Side-chain replacements in a minibinder against a bacterial ATP-binding cassette protein

A phenylalanine on a target helix lay among the hydrophobic side chains of two binder helices, in a site that also held a loop tyrosine and several arginines. The target was a bacterial ATP-binding cassette domain-containing protein, and the binder was 73 residues long. All structures were computed, and every verdict on binding was a prediction drawn from a modeled interface, not a measurement.

Target sequence: MSDLAKTFPGHAGEEVQAVGGVSFRAHAGEVFGLLGLNGAGKTTTLRMLSTVLTPTRGTASLAGHDIREEPMKVRESIGFLSGTTGLYHRLTPRETLRFFGQFHGLEGAALDARVDLVLRTFGIEPFADQRCEKLSTGMKQKTNIGRTVVHDPAVLILDEPTSGLDVLAAQASLDFVEQCKQEGKCVVFSTHIMSEAERLCDRVAIIHEGTIRAEGTVEELRERTGRHYLEDIFRDVVLGEAKPSRG

Starting binder: MDIYEEFKEEVEDLIEEFEENHGKLTEEQKEILEKMFERIYNIVKDILPDGPDEEILELLMEIARDILYLIAN

Each trial was made on the reference, the best design up to that point. Replaced residues always belong to the binder, and the partners they touched belong to the target.

1. R39E+E55I+L59E+L70M. On helix 2, R39 had hydrogen-bonded to the backbone of target F103. On helix 3, E55 had paired with R131, L59 had packed against Y88 and L91, and L70 against R75. The variant was a far poorer predicted binder. It could not be placed reliably, possibly because E59 put a charge against a hydrophobic patch.

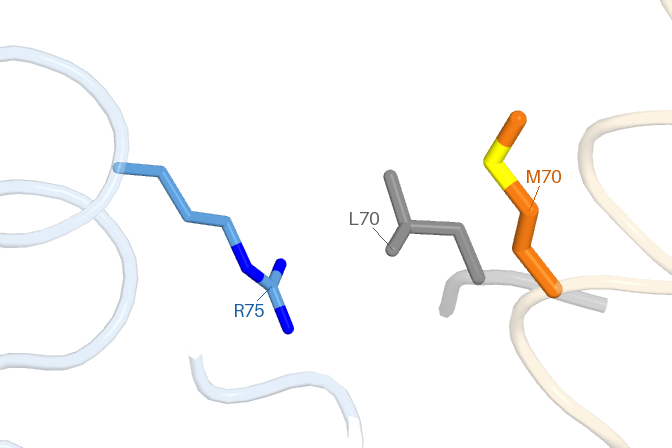
L70M near target R75, with the variant laid onto the earlier pose, the old side chain gray, the new one orange and target residues blue. In every panel, a dashed line is a polar contact in that particular model; the text follows the consensus of the predictions, so the two can differ.

2. I32T+L48K+L70W. I32 had no lasting partner, loop residue L48 had grazed target L91 and E95, and L70 had rested on R75. This gave a better predicted binder, which became the reference. K48 packed against L91 and formed a salt bridge with E95, W70 added a backbone hydrogen bond to R75, and T32 brushed M72. Lysine's long stem and charged tip plausibly suited that mixed patch, though its contribution was not isolated.

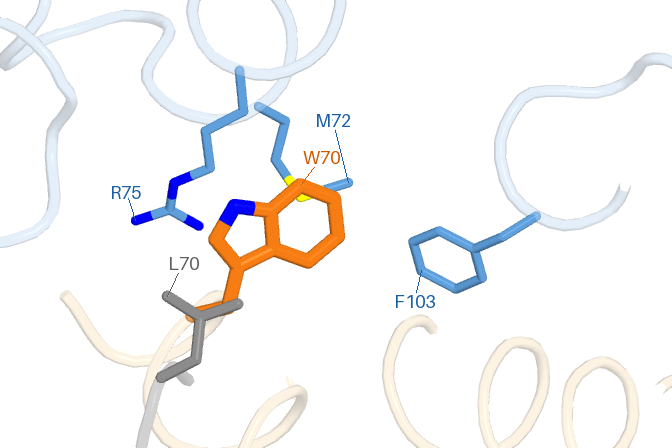
L70W with target M72, R75 and F103.

3. I47N+E55D+E62Q. I47 on helix 2 had lain against target E95, R98 and F99, while E55 had faced R131 and E62 had touched Y88. A far poorer predicted binder resulted. D55 paired with R90 and Q62 stayed on Y88, but N47 only skimmed R98 and Q102, and binder I40, V44 and K48 lost contacts. Removing the isoleucine probably loosened the surrounding interface.

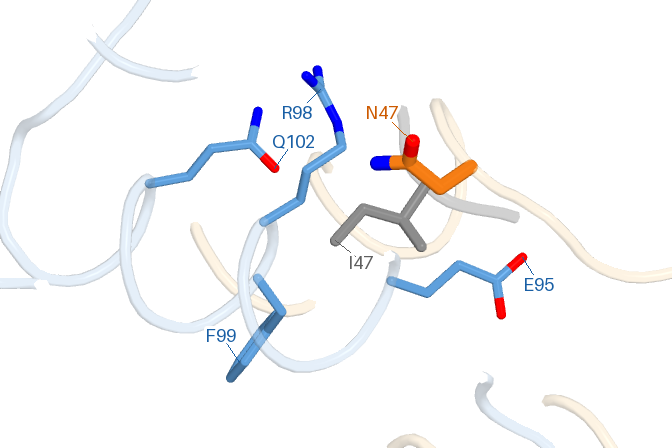
I47N with target E95, R98, F99 and Q102.

4. E10R+E28K+R39K+E58D. E10 and E28 had no steady partners, R39 had bonded to the backbone of target Q102 in this reference, and E58 had paired with R90. The variant was a better predicted binder and was carried forward. K39 lay against F103 and bonded to its backbone, and D58 added packing to the R90 salt bridge. Either may have fitted more snugly, although R10 and K28, still without contacts, also changed the overall charge.

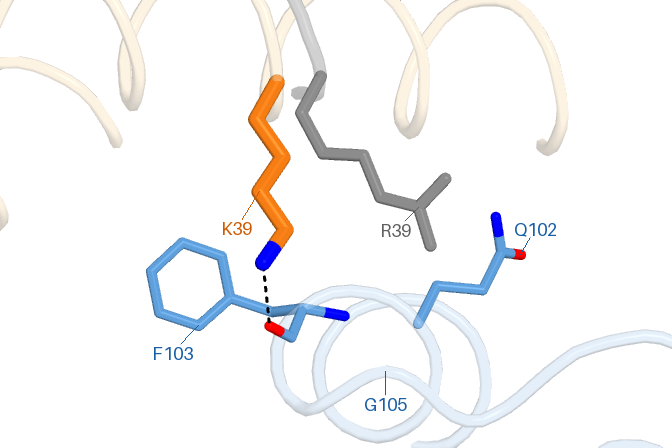
R39K with target Q102, F103 and G105.

5. I47Y+E62I+I71K. I47 had covered target E95, R98 and F99, E62 had leaned on Y88, and I71 had grazed R75. The design came out a far poorer predicted binder. With no trustworthy pose the cause stayed open, but tyrosine may have been too bulky at position 47.

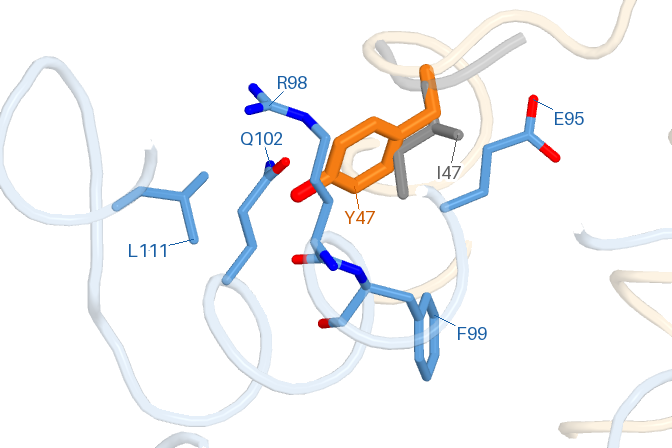
I47Y laid onto the earlier pose, with target E95, R98, F99 and Q102.

6. D46S+E55D+L59E+I71R. L59 had sat against target Y88 and L91, whereas D46 had only brushed Q102, E55 the arginines R90 and R131, and I71 R75. This was a much poorer predicted binder. No dependable placement emerged, as in trial 1, which made the shared L59E the leading suspect.

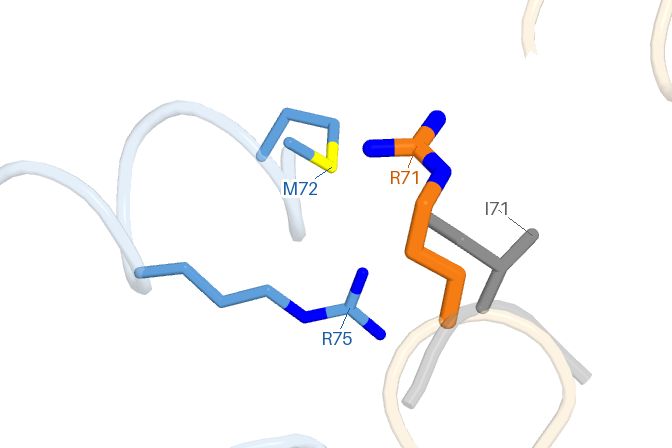
I71R with target M72 and R75.

7. M36V+I47R+E55P+D58Q. M36 had touched target M72, and I47 the patch around F99. E55 had lightly met R90 and R131, and D58 had paired with R90. The result was a poorer predicted binder. It adopted a different pose, with V36 on F99 and Q102 and R47 bonding to E95 and the R90 backbone. P55 and Q58 had no steady partners, so the new contacts apparently failed to make up for those lost.

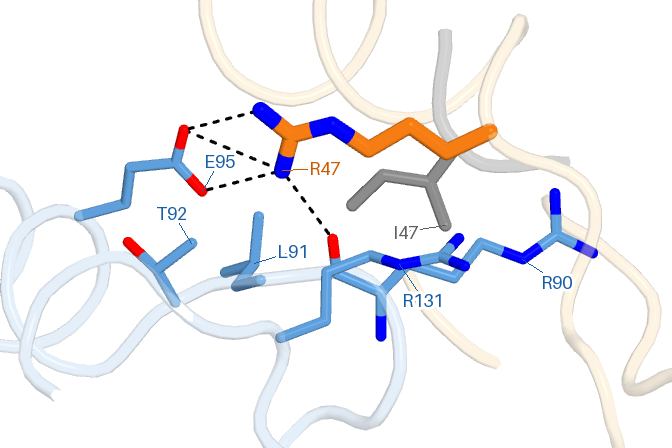
I47R with target R90, L91 and E95, the old binder laid onto the new pose.

8. K48M+D58V+I71M. K48 and D58 had formed salt bridges with target E95 and R90, respectively, and I71 had skimmed R75. The variant proved a far poorer predicted binder. M48 hardly reached L91, V58 kept only packing against R90, and M71 lay on M72 and R75. Losing both charge pairs likely outweighed the added packing.

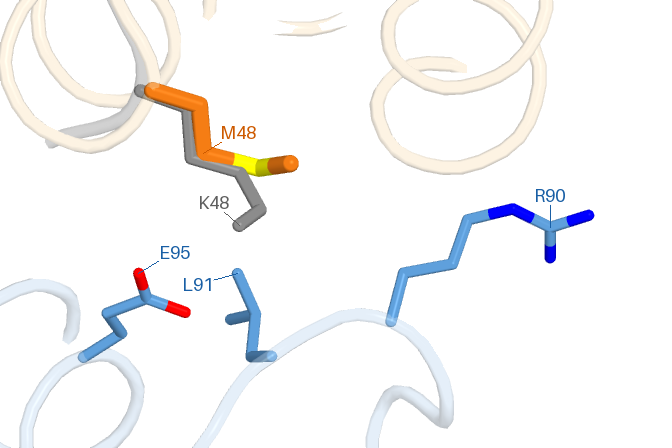
K48M with target R90, L91 and E95.

9. I40T+I63S+I71Y. I40 had packed against target F99 and F103, I63 against Y88 and F99, and I71 faintly against R75. These replacements made a far poorer predicted binder. The pose shifted: T40 kept only F99, S63 only Y88, and binder K48 lost L91 and E95, although Y71 engaged M72 and R75. Small polar side chains probably covered the aromatic patch badly.

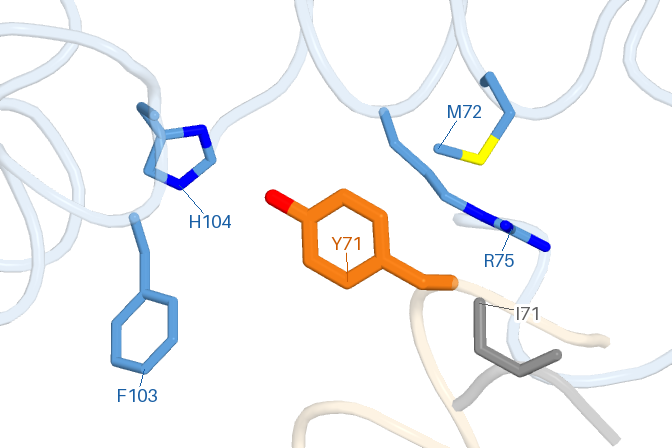
I71Y with target M72, R75, F103 and H104.

10. K39M+D46N+E55D+L59K. K39 had bonded to the backbone of target F103 and L59 had covered Y88 and L91, while D46 and E55 had made only glancing contacts. The outcome was a far poorer predicted binder, lacking a reliable pose. Either sign of charge at position 59 had now accompanied a collapse, suggesting a need for a nonpolar residue there.

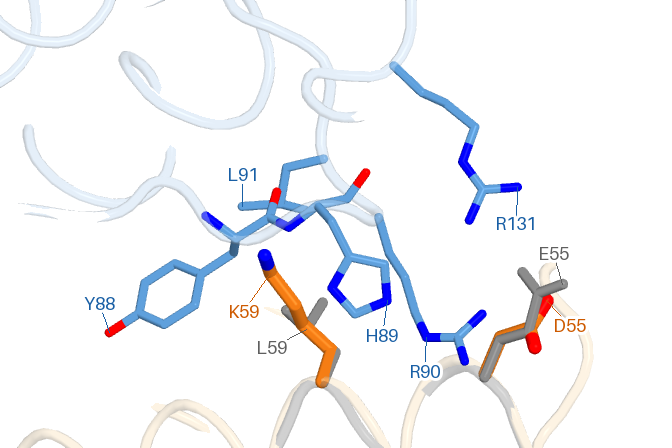
L59K+E55D laid onto the earlier pose, with target Y88, R90, L91 and R131.

11. I43L+E55I+D66Q. I43 had nestled against target F99, Q102 and F103, E55 had brushed R90 and R131, and D66 had hydrogen-bonded to Y88. The variant was a much poorer predicted binder. Its position was uncertain, so altered branching at 43 could not be told apart from the loss of either acid.

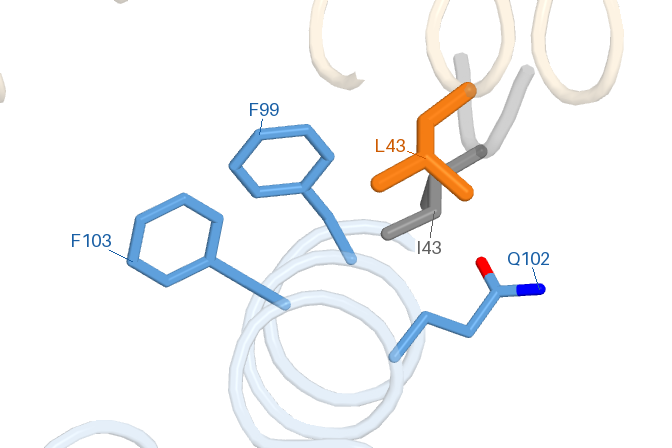
I43L with target F99, Q102 and F103.

12. M1H+N21E+K48L+W70I. M1 and N21 had no regular partners, K48 had engaged target L91 and E95, and W70 had lain on R75. A far poorer predicted binder followed, with no credible pose. Giving up the lysine's charge and the broad tryptophan ring together seemed the likeliest cause.

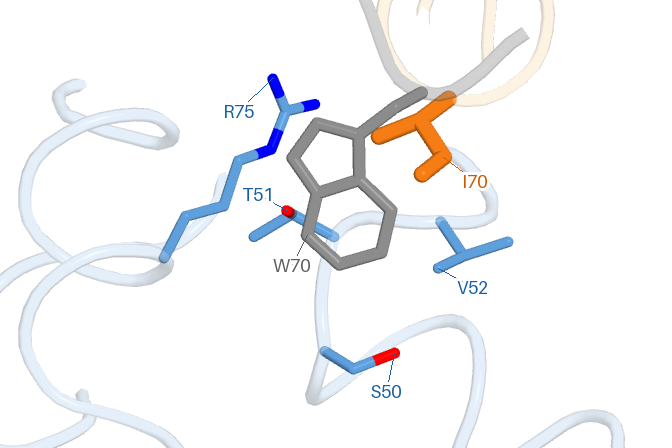
W70I laid onto the earlier pose, with target S50, T51, V52 and R75.

13. Q29K+M36Q+I67E+Y69K. M36 had packed against target M72 and I67 had grazed F103, while Q29 and Y69 had no lasting contacts. This design was a better predicted binder and took over as the reference. E67 formed a salt bridge with R75, Q36 and K69 made light contacts, and K29 made none. Binder W70 gained a hydrogen bond to T51, while I40 left F99. Giving the target arginine an acidic partner was a plausible, though unisolated, source of the gain.

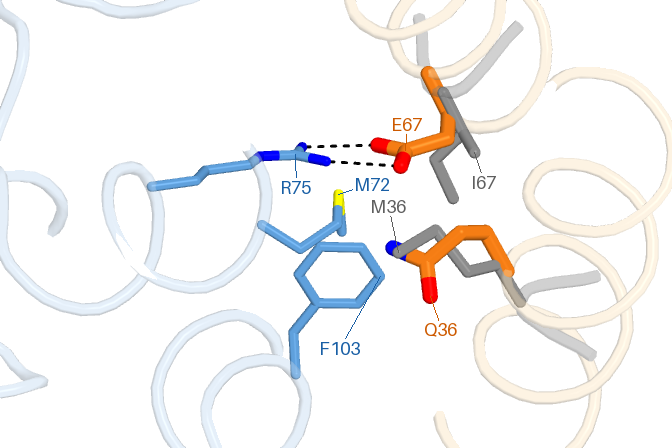
M36Q+I67E with target M72, R75 and F103.

14. G51D+E67I+W70Q+I71V. G51 had no steady partner, E67 had paired with target R75, W70 had engaged T51, V52 and R75, and I71 had rested on M72. The variant was a poorer predicted binder. I67 packed against F103, Q70 made only a backbone hydrogen bond to R75, D51 brushed R131 and V71 brushed R75. Binder E55 also lost R90. Hydrophobic contact at 67 apparently did not repay the missing salt bridges and ring.

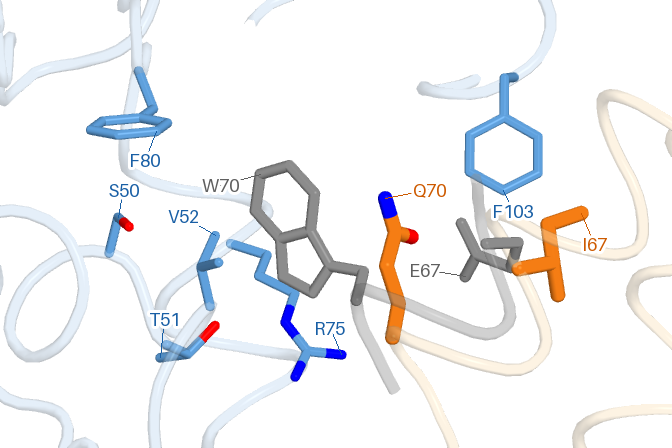
W70Q+E67I with target T51, V52, R75 and F103.

15. K48F+I63P+W70Y+I71V. K48 had paired with target E95, I63 had spanned Y88 and F99, W70 had bonded to T51, and I71 had touched M72. Together they yielded a far poorer predicted binder. F48 packed without a salt bridge, P63 scarcely met F99, Y70 moved to M72 and V71 lost contact. Proline may also have distorted helix 3.

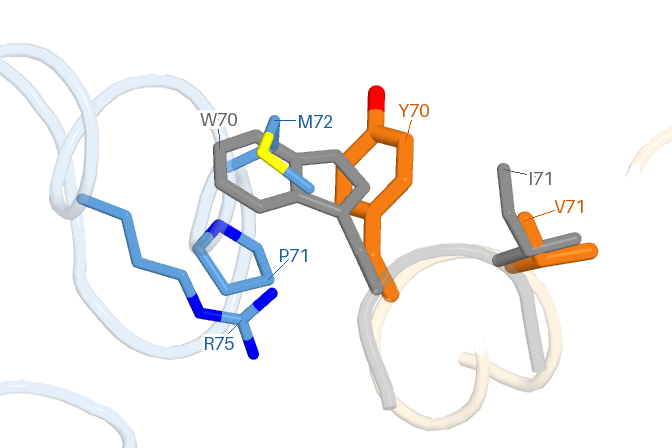
W70Y+I71V with target P71, M72 and R75, the old binder laid onto the new pose.

16. K48L+K69I+W70M. K48 had engaged target L91 and E95, K69 had skimmed V52, and W70 had bonded to T51 while covering V52 and R75. The result was a poorer predicted binder. L48 and M70 kept the packing but lost the E95 salt bridge and the T51 hydrogen bond. I69 had no partner, and binder N73 lost its bond to T54. Despite a new backbone bond from M70 to R75, nonpolar substitutes seemed insufficient here.

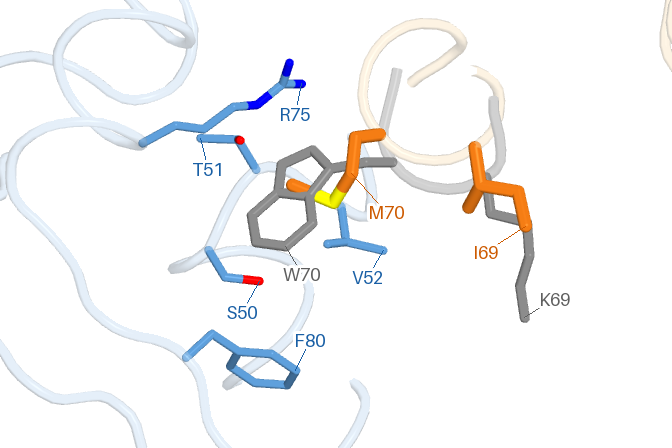
W70M+K69I with target T51, V52 and R75.

The best design came from trial 13 and was a far better predicted binder than the start. It combined I32T+L48K+L70W, E10R+E28K+R39K+E58D and Q29K+M36Q+I67E+Y69K.

Final binder: MDIYEEFKERVEDLIEEFEENHGKLTEKKKETLEKQFEKIYNIVKDIKPDGPDEEILDLLMEIARDELKWIAN

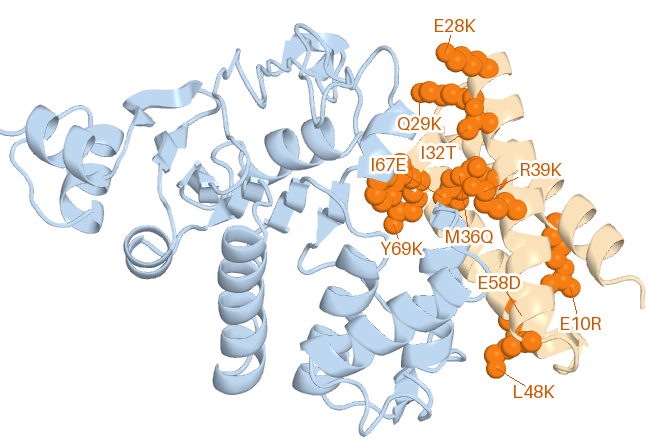
The final complex, with the target pale blue, the binder pale orange and side chains that differ from the start as orange spheres.

Because replacements always came in groups, the preferences at single positions remained inferences. The predictions favored an aliphatic center, with binder I43, V44, I47 and I63 around target F99, and binder L59 on target Y88 and L91. Around it they favored complementary charges: a lysine at 48 for target E95, acids at 55 and 58 for target R90 and R131, and a glutamate at 67 for target R75. Side chains that both packed and hydrogen-bonded completed the interface, with binder K39 at target F103, D66 at Y88, and W70 among T51, V52 and R75. The predictions argued against a charge at 59, polar or bulky substitutes at 47, serine or proline at 63, and trading the lysine at 48 or the tryptophan at 70 for purely nonpolar side chains.